Scientist: The target is Photosystem I P700 chlorophyll a apoprotein A2 from Actinomyces, possibly a single domain of it.

Target sequence: MAAATKSATAEPTTIVKQPASAGPGNPRVVQPVDRVVTPVSRSSSSDSAVTYSSDGQTTVASLSGDVTFDVDSATLTDRAKQVLDEIVTRWNGKPPATVTVVGHTDSVADDAYNQTLSEQRAKAVADYLTSKVASLNVQSSGKGESEPVASETNPDGSVNEAGKAANRHVDVRWG

Starting minibinder: SYTKEDAAKEVFTGGYAGFRKLAEAGVSKKRRRRFAKRARKLWERAGKDEDVDEIFRELEEAFEEALQ

Predicted complex (target, then binder):
């Protein structure tokens, strides 16, 4: 592997994508104290191009949109191809039956444009994986801006660029 | 080799980039949406054997109009 991998052991972490806020209000998130959670391993490449999250059965590789694609485009970068090759290598000749690829954008562009870009980006990733593993069943879709993982606005109302960067991603899921 | 599909992708990228640049310039949401609607129509025409050079000129015109 070209990137450093860190594994967490014995400290279970539930990877929870917070739902989009229902609007102004005081939502309270309660973590069950006595809940037993399946251990989740998470590792990221040193350049933050990809983060792997796994609960032992399902793995998600979250690819940074800014690293994976040319600006405002669905054209894969050389770095993207390297990351996707690493995913194929991780399967060690035993590819999953199905891979799901979902594209996401930030909220800057028009909703319809974001939907189209996210679909095109997911398809580009899916096509690349299929080119490497011809038997692979890859299902791709785009969610545009509809499923953010971070707020794009800081509490003071200013633009949260780190949040926008986090929302620009593609999830590759298998297991 | 360069295809009509390649040209349509370039028109789409130009529309997306144009929208982003309008947002960065502080152009109103109403004007940005009007630009996006026109840019999407131009992208659809690019996929249907339209003159792509003329489509790019129209996209540039729509962008400049939105900047006013």
């Amino acid at each position: 592997m070209a990137a450093a991998t860190k594994s967490a052991t014995a400290e279970p972490t539930t990877i929870v994508k917070q739902p989009a806020s229902a609007g102004p209000g005081n939502p309270r998130v309660v973590q069950p104290v006595d809940r037993v959670v399946t251990p989740v391993s998470r590792s990221s490449s040193s350049d933050s191009a990809v983060t792997y999250s796994s609960d032992g059965q399902t793995t998600v590789a979250s690819l940074s949109g800014d690293v994976t694609f040319d600006v405002d485009s669905a054209t894969l970068t050389d770095r993207a191809k390297q990351v996707l090759d690493e995913i194929v290598t991780r399967w060690n000749g035993k590819p999953p039956a199905t891979v799901t690829v979902v594209g996401h954008t930030d909220s800057v562009a028009d909703d319809a444009y974001n939907q189209t870009l996210s679909e095109q980006r997911a398809k580009a990733v899916a096509d690349y994986l299929t080119s490497k593993v011809a038997s692979l069943n890859v299902q791709s879709s785009g969610k545009g801006e509809s499923e953010p993982v971070a707020s794009e606005t800081n509490p003071d109302g200013s633009v949260n660029e780190a949040g926008k960067a986090a929302n620009r991603h593609v999830d590759v899921r298998w297991g | 080799s360069y295809t009509k599909e390649d040209a349509a992708k370039e028109v789409f990228t130009g529309g997306y980039a144009g929208f982003r640049k309008l947002a960065e310039a502080g152009v109103s949401k109403k004007r940005r949406r009007r630009f996006a609607k026109r840019a999407r129509k131009l992208w659809e025409r690019a996929g249907k054997d339209e003159d792509v050079d003329e489509i790019f000129r129209e996209l540039e015109e729509a962008f400049e109009e939105a900047l006013q």

All structures and binding effects here are computed, and none of these binders has been made or tested.

What happens with Y16P and F19Y, both in the binder's first helix?

Colleague: Predicted binding is greatly reduced, with no reliable bound pose. In the starting design, binder Tyr16 packs against target Asp72, Ala109, Tyr113, Asn114 and Leu117 and hydrogen-bonds to Asn114, while binder Phe19 covers target Val108, Ala109 and Asp110. Proline removes a ring and tends to disrupt helices, making it the likelier culprit, though this variant cannot separate the swaps.

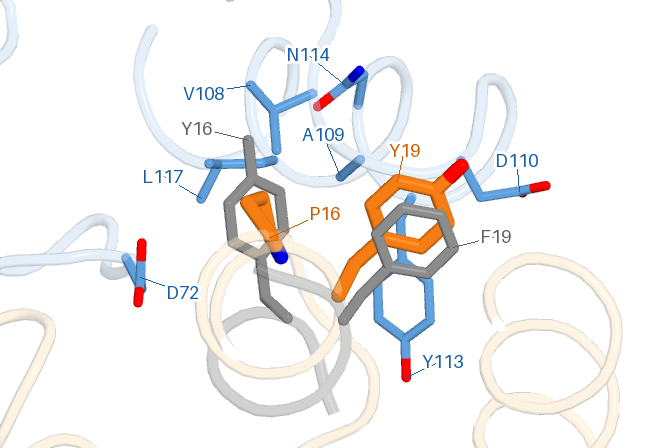
Y16P and F19Y overlaid on the earlier pose near target Asp72, Ala109 and Tyr113, with old side chains gray, new ones orange and target residues blue. Only one of the repeated predictions is pictured each time, with dashes for its possible hydrogen bonds; the text counts only contacts that most of the models share.

Scientist: What about R20H in the first helix with R40F in the second?

Colleague: That variant ranks far lower, and its placement is uncertain. Binder Arg20 forms a salt bridge with target Asp72, and binder Arg40 forms one with target Asp110. Phenylalanine is neutral and histidine mostly so, which probably leaves these acidic loop residues without partners. Either swap could be responsible.

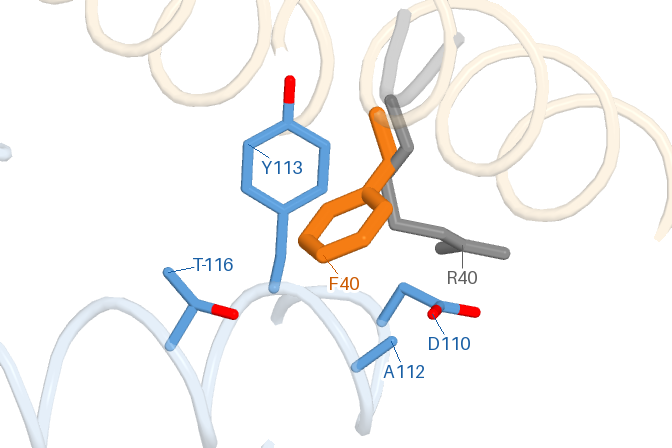
R40F beside target Asp110, Ala112, Tyr113 and Thr116.

Scientist: And F19H alone?

Colleague: Predicted binding is essentially unchanged, so the starting design remains the current lead. Histidine keeps the packing against target Ala109 and Asp110, loses Val108, and adds a hydrogen bond to the Asp110 backbone. The gain and loss may roughly cancel.

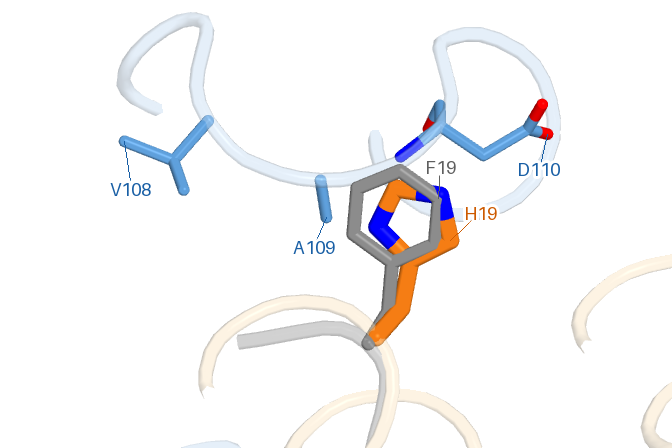
F19H beside target Val108, Ala109 and Asp110.

Scientist: How does W43H, in the second helix, fare?

Colleague: It is predicted to impair binding severely. Binder Trp43 rests against Thr116 on the target's helix, and with histidine the model cannot settle on a complex. The broad indole ring may supply nonpolar coverage that a smaller, more polar ring cannot.

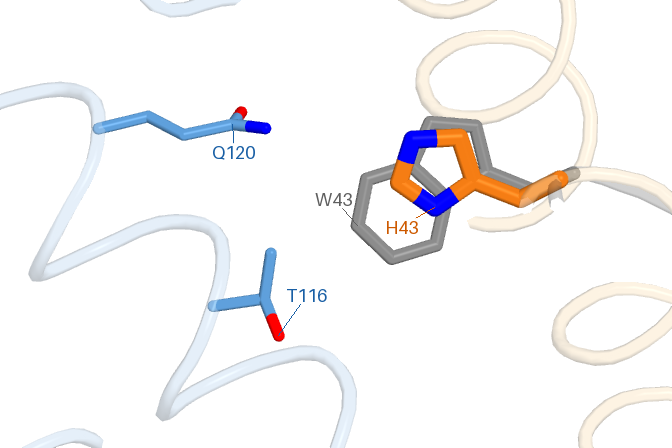
W43H near target Thr116 and Gln120.

Scientist: Back in the first helix, what do F12N and F19L do together?

Colleague: The variant is much less likely to bind, by the model, and has no dependable pose. Binder Phe12 lies against target Tyr113, Thr116 and Leu117, a largely nonpolar patch that should suit asparagine poorly. The ring at binder position 19 disappears too, so this result alone cannot assign blame.

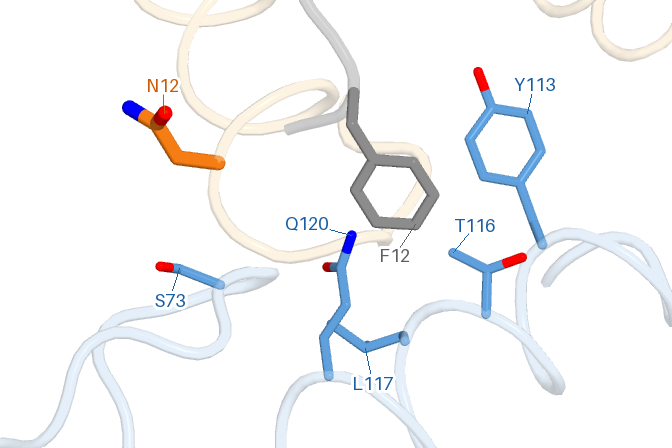
F12N overlaid on the earlier pose near target Tyr113, Thr116 and Leu117.

Scientist: What if the only swap is F12L?

Colleague: That is predicted to be very damaging, again leaving the binder without a clear placement. Leucine is hydrophobic, so that property alone seems insufficient. The patch around target Tyr113 and Leu117 probably favors the size and flat face of phenylalanine.

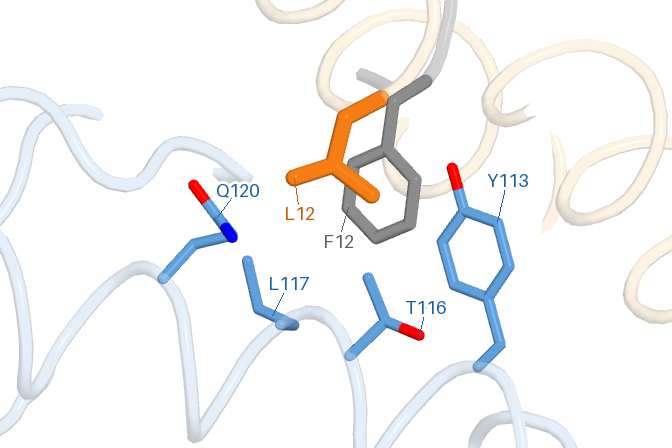
F12L beside target Tyr113, Thr116, Leu117 and Gln120.

Scientist: How about Y16Q?

Colleague: It ranks far below the current lead, and no trustworthy complex emerges. Glutamine suits helices and can form hydrogen bonds, but it lacks the ring that spans from target Asp72 to Tyr113 and Leu117. That suggests the tyrosine side chain itself matters, beyond keeping the helix intact.

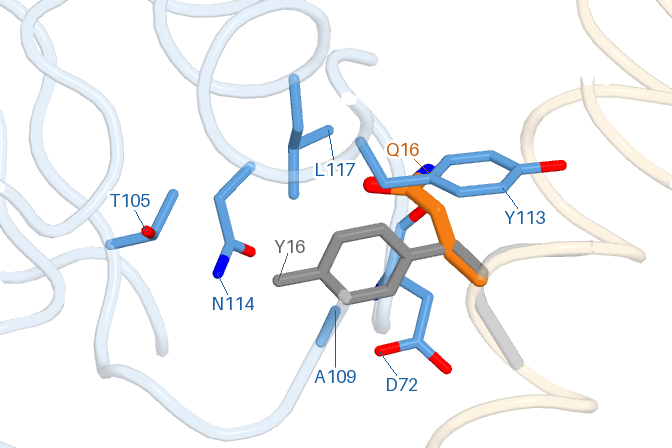
Y16Q overlaid on the earlier pose among target Asp72, Ala109, Tyr113, Asn114 and Leu117.

Scientist: What comes of pairing T13D with F19L in the first helix?

Colleague: Predicted binding is improved, and this becomes the current lead. Binder Thr13 packed against target Asp72, whereas Asp13 contacts and hydrogen-bonds to target Ser73. Binder Leu19 keeps target Ala109 and trades Val108 and Asp110 for Tyr113. Elsewhere, binder Lys9 gains hydrogen bonds to target Ser73 and Thr75, and binder Arg20 gains a salt bridge to target Asp106.

The richer polar network may explain the gain, though neither swap can be credited alone. Since leucine is acceptable here, F12N looks like the main problem in the earlier pair.

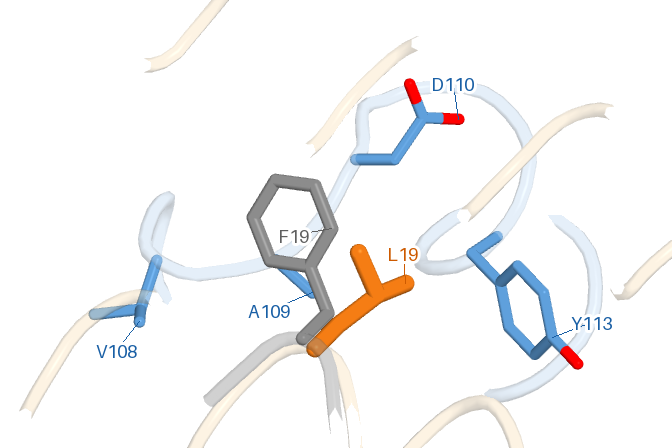
F19L beside target Val108, Ala109, Asp110 and Tyr113.

Scientist: With both swaps carried forward, what does K9M do?

Colleague: Predicted binding is reduced. Lys9, in the binder's first helix, donates hydrogen bonds to target Ser73 and Thr75, while methionine only grazes Thr75. It has a similar reach but no amino group, which this polar loop appears to favor.

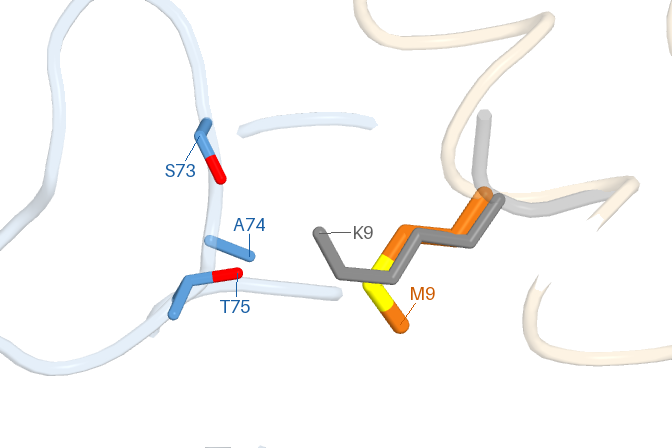
K9M near target Ser73, Ala74 and Thr75.

Scientist: And G15S, further along that helix?

Colleague: It is predicted to be advantageous and joins the current lead. Binder Gly15 scarcely reaches target Tyr113, whereas serine packs against it. In the binder's second helix, the backbones of Ala36 and Arg40 gain hydrogen bonds to that tyrosine, while Ala39 and Arg40 stop packing against it and Ala36 loses target Asp110. Serine may help seat the target's ring between the binder's helices.

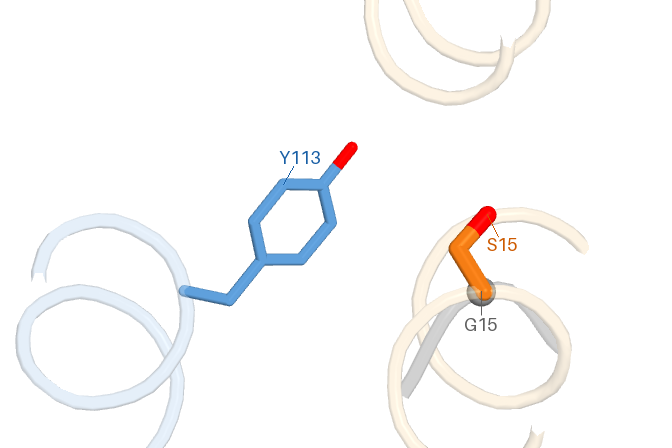
G15S beside target Tyr113.

Scientist: What about K9L with A17K, both in the first helix?

Colleague: That variant ranks much lower. Binder Lys9 hydrogen-bonds to target Thr75 in the current lead, but leucine finds no lasting contact. Binder Ala17 packs against target Asp72, while lysine only brushes Val71 and Asp72, forming no salt bridge despite its charge. A lost hydrogen bond and a poorly fitting long side chain could both contribute.

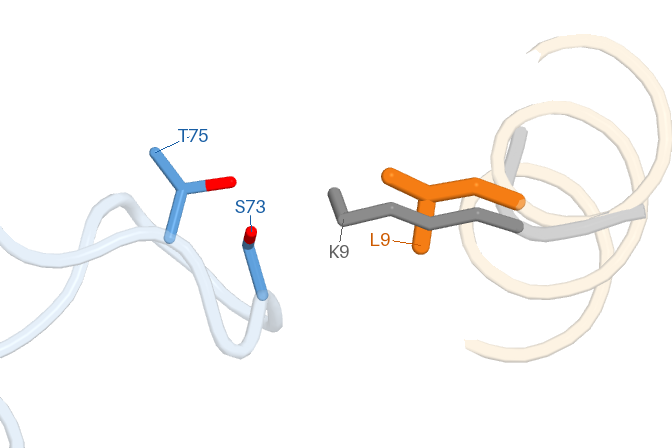
K9L near target Ser73 and Thr75.

Scientist: How does A17S do by itself?

Colleague: It is predicted to improve binding, and it is carried forward. Serine preserves the packing against target Asp72 and adds a hydrogen bond to it. A small hydroxyl group seems well matched to an aspartate this close, offering a donor with little added bulk.

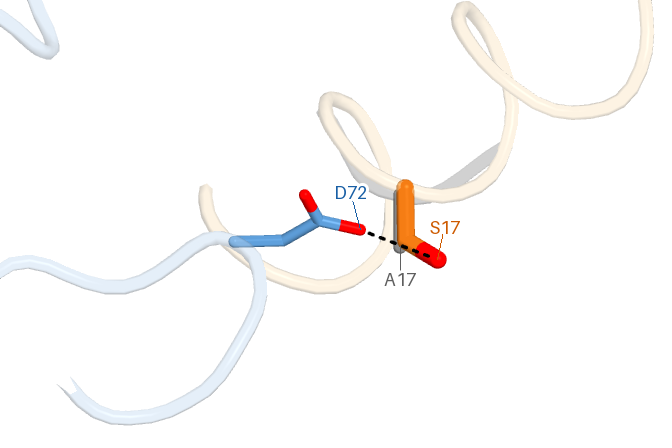
A17S beside target Asp72.

Scientist: What is the effect of R20K?

Colleague: Predicted binding is sharply reduced, and the pose becomes unreliable. Binder Arg20 bridges target Asp72 and Asp106 and packs against Val108 and Ala109, despite the target's positive Arg168 nearby. Lysine retains the charge, so the likely difference is arginine's broad guanidinium group, which can engage both aspartates at once.

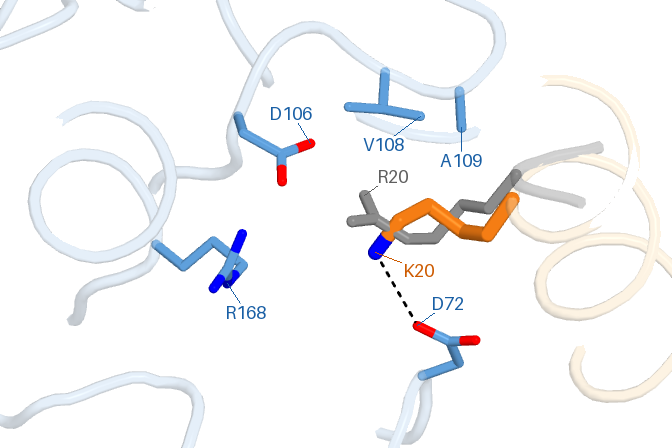
R20K among target Asp72, Asp106, Val108, Ala109 and Arg168.

Scientist: And D13V combined with S17A?

Colleague: The pair ranks lower than the current lead. Binder Val13 packs against target Asp72 and Ser73 but loses the hydrogen bond to Ser73, and binder Ala17 hardly meets Asp72. Binder Lys9 also loses its bond to Ser73, although binder Leu19 picks up target Asp110. Extra packing apparently does not repay the lost hydrogen bonds. Because S17A undoes an earlier gain, valine's own effect is unclear.

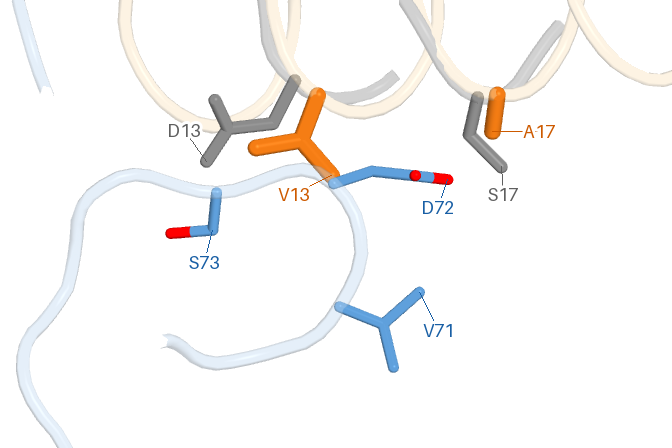
D13V and S17A beside target Val71, Asp72 and Ser73.

Scientist: In the second helix, what does A39Y do?

Colleague: By the model, it makes the design far less likely to bind, with no convincing docked arrangement. Binder Ala39 makes only glancing contact with target Tyr113, so lost contacts do not explain this. A bulky ring might crowd that tyrosine or disturb the binder's own helices.

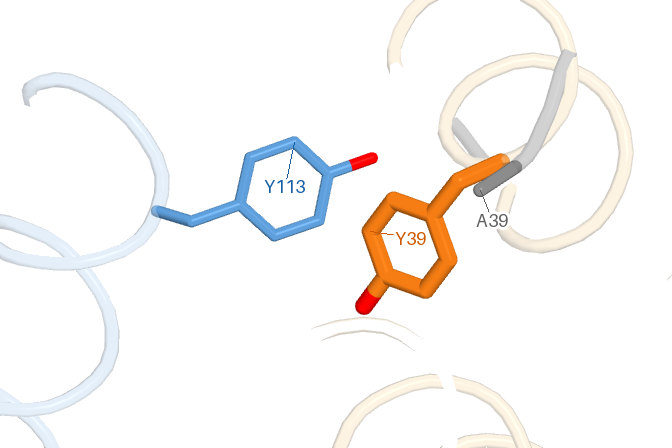
A39Y overlaid on the earlier pose beside target Tyr113.

Scientist: What happens with F12R and S15G?

Colleague: Together they are predicted to be highly damaging, and the binder's position is unresolved. Binder Phe12 now packs against target Tyr113, Thr116, Leu117 and Gln120, and arginine would bring a charge onto that patch. Binder Ser15 only skims Tyr113 in the current lead, but glycine reverses a favorable swap. Both may contribute, and the result fits the other losses of Phe12.

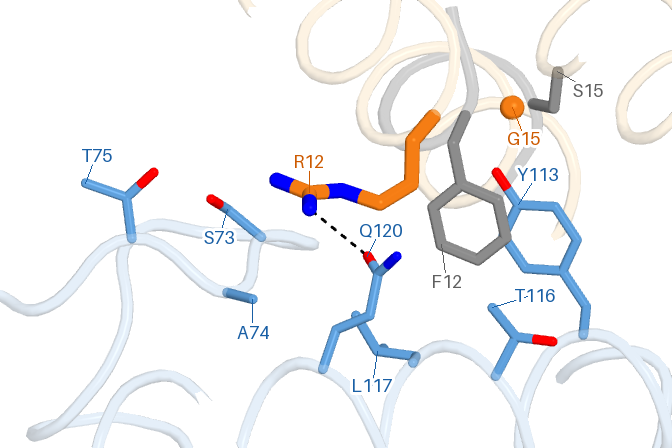
F12R and S15G near target Tyr113, Thr116, Leu117 and Gln120.

Scientist: Which design comes out best overall?

Colleague: The one carrying T13D, G15S, A17S and F19L. It ranks far higher than the start, and its interface is predicted with confidence.

Final sequence: SYTKEDAAKEVFDGSYSGLRKLAEAGVSKKRRRRFAKRARKLWERAGKDEDVDEIFRELEEAFEEALQ

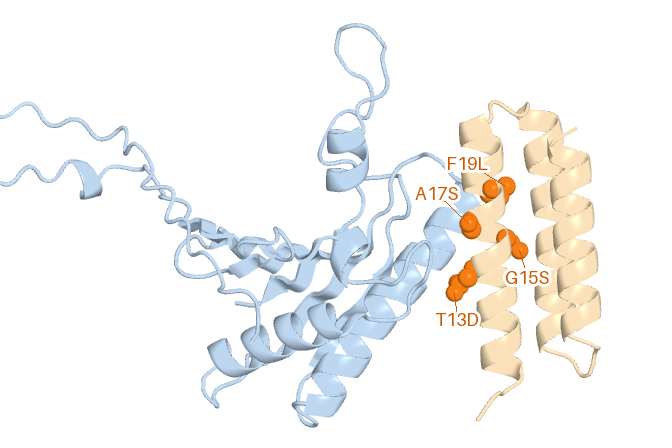
The whole final complex, with the target pale blue, the binder pale orange and the side chains changed by T13D, G15S, A17S and F19L as orange spheres.

Scientist: So what does this target want from a binder?

Colleague: The predictions favor large aromatic side chains against the target's helix, from Tyr113 to Gln120, supplied by binder Phe12, Tyr16 and Trp43. Around target Tyr113, they favor serine at binder position 15 and a small residue at 39, with backbone hydrogen bonds from binder Ala36 and Arg40. Binder position 19 is more forgiving, accepting phenylalanine, histidine or, alongside Asp13, leucine.

At the target's loops, they favor specific polar partners: binder Arg20 for target Asp72 and Asp106, binder Ser17 for target Asp72, binder Asp13 for target Ser73, and binder Lys9 for target Ser73 and Thr75. They argue against shrinking the three aromatic anchors, putting proline in the first helix, exchanging Arg20 even for lysine, adding a bulky ring at position 39, or replacing the binder's hydrogen-bonding side chains with hydrophobic ones.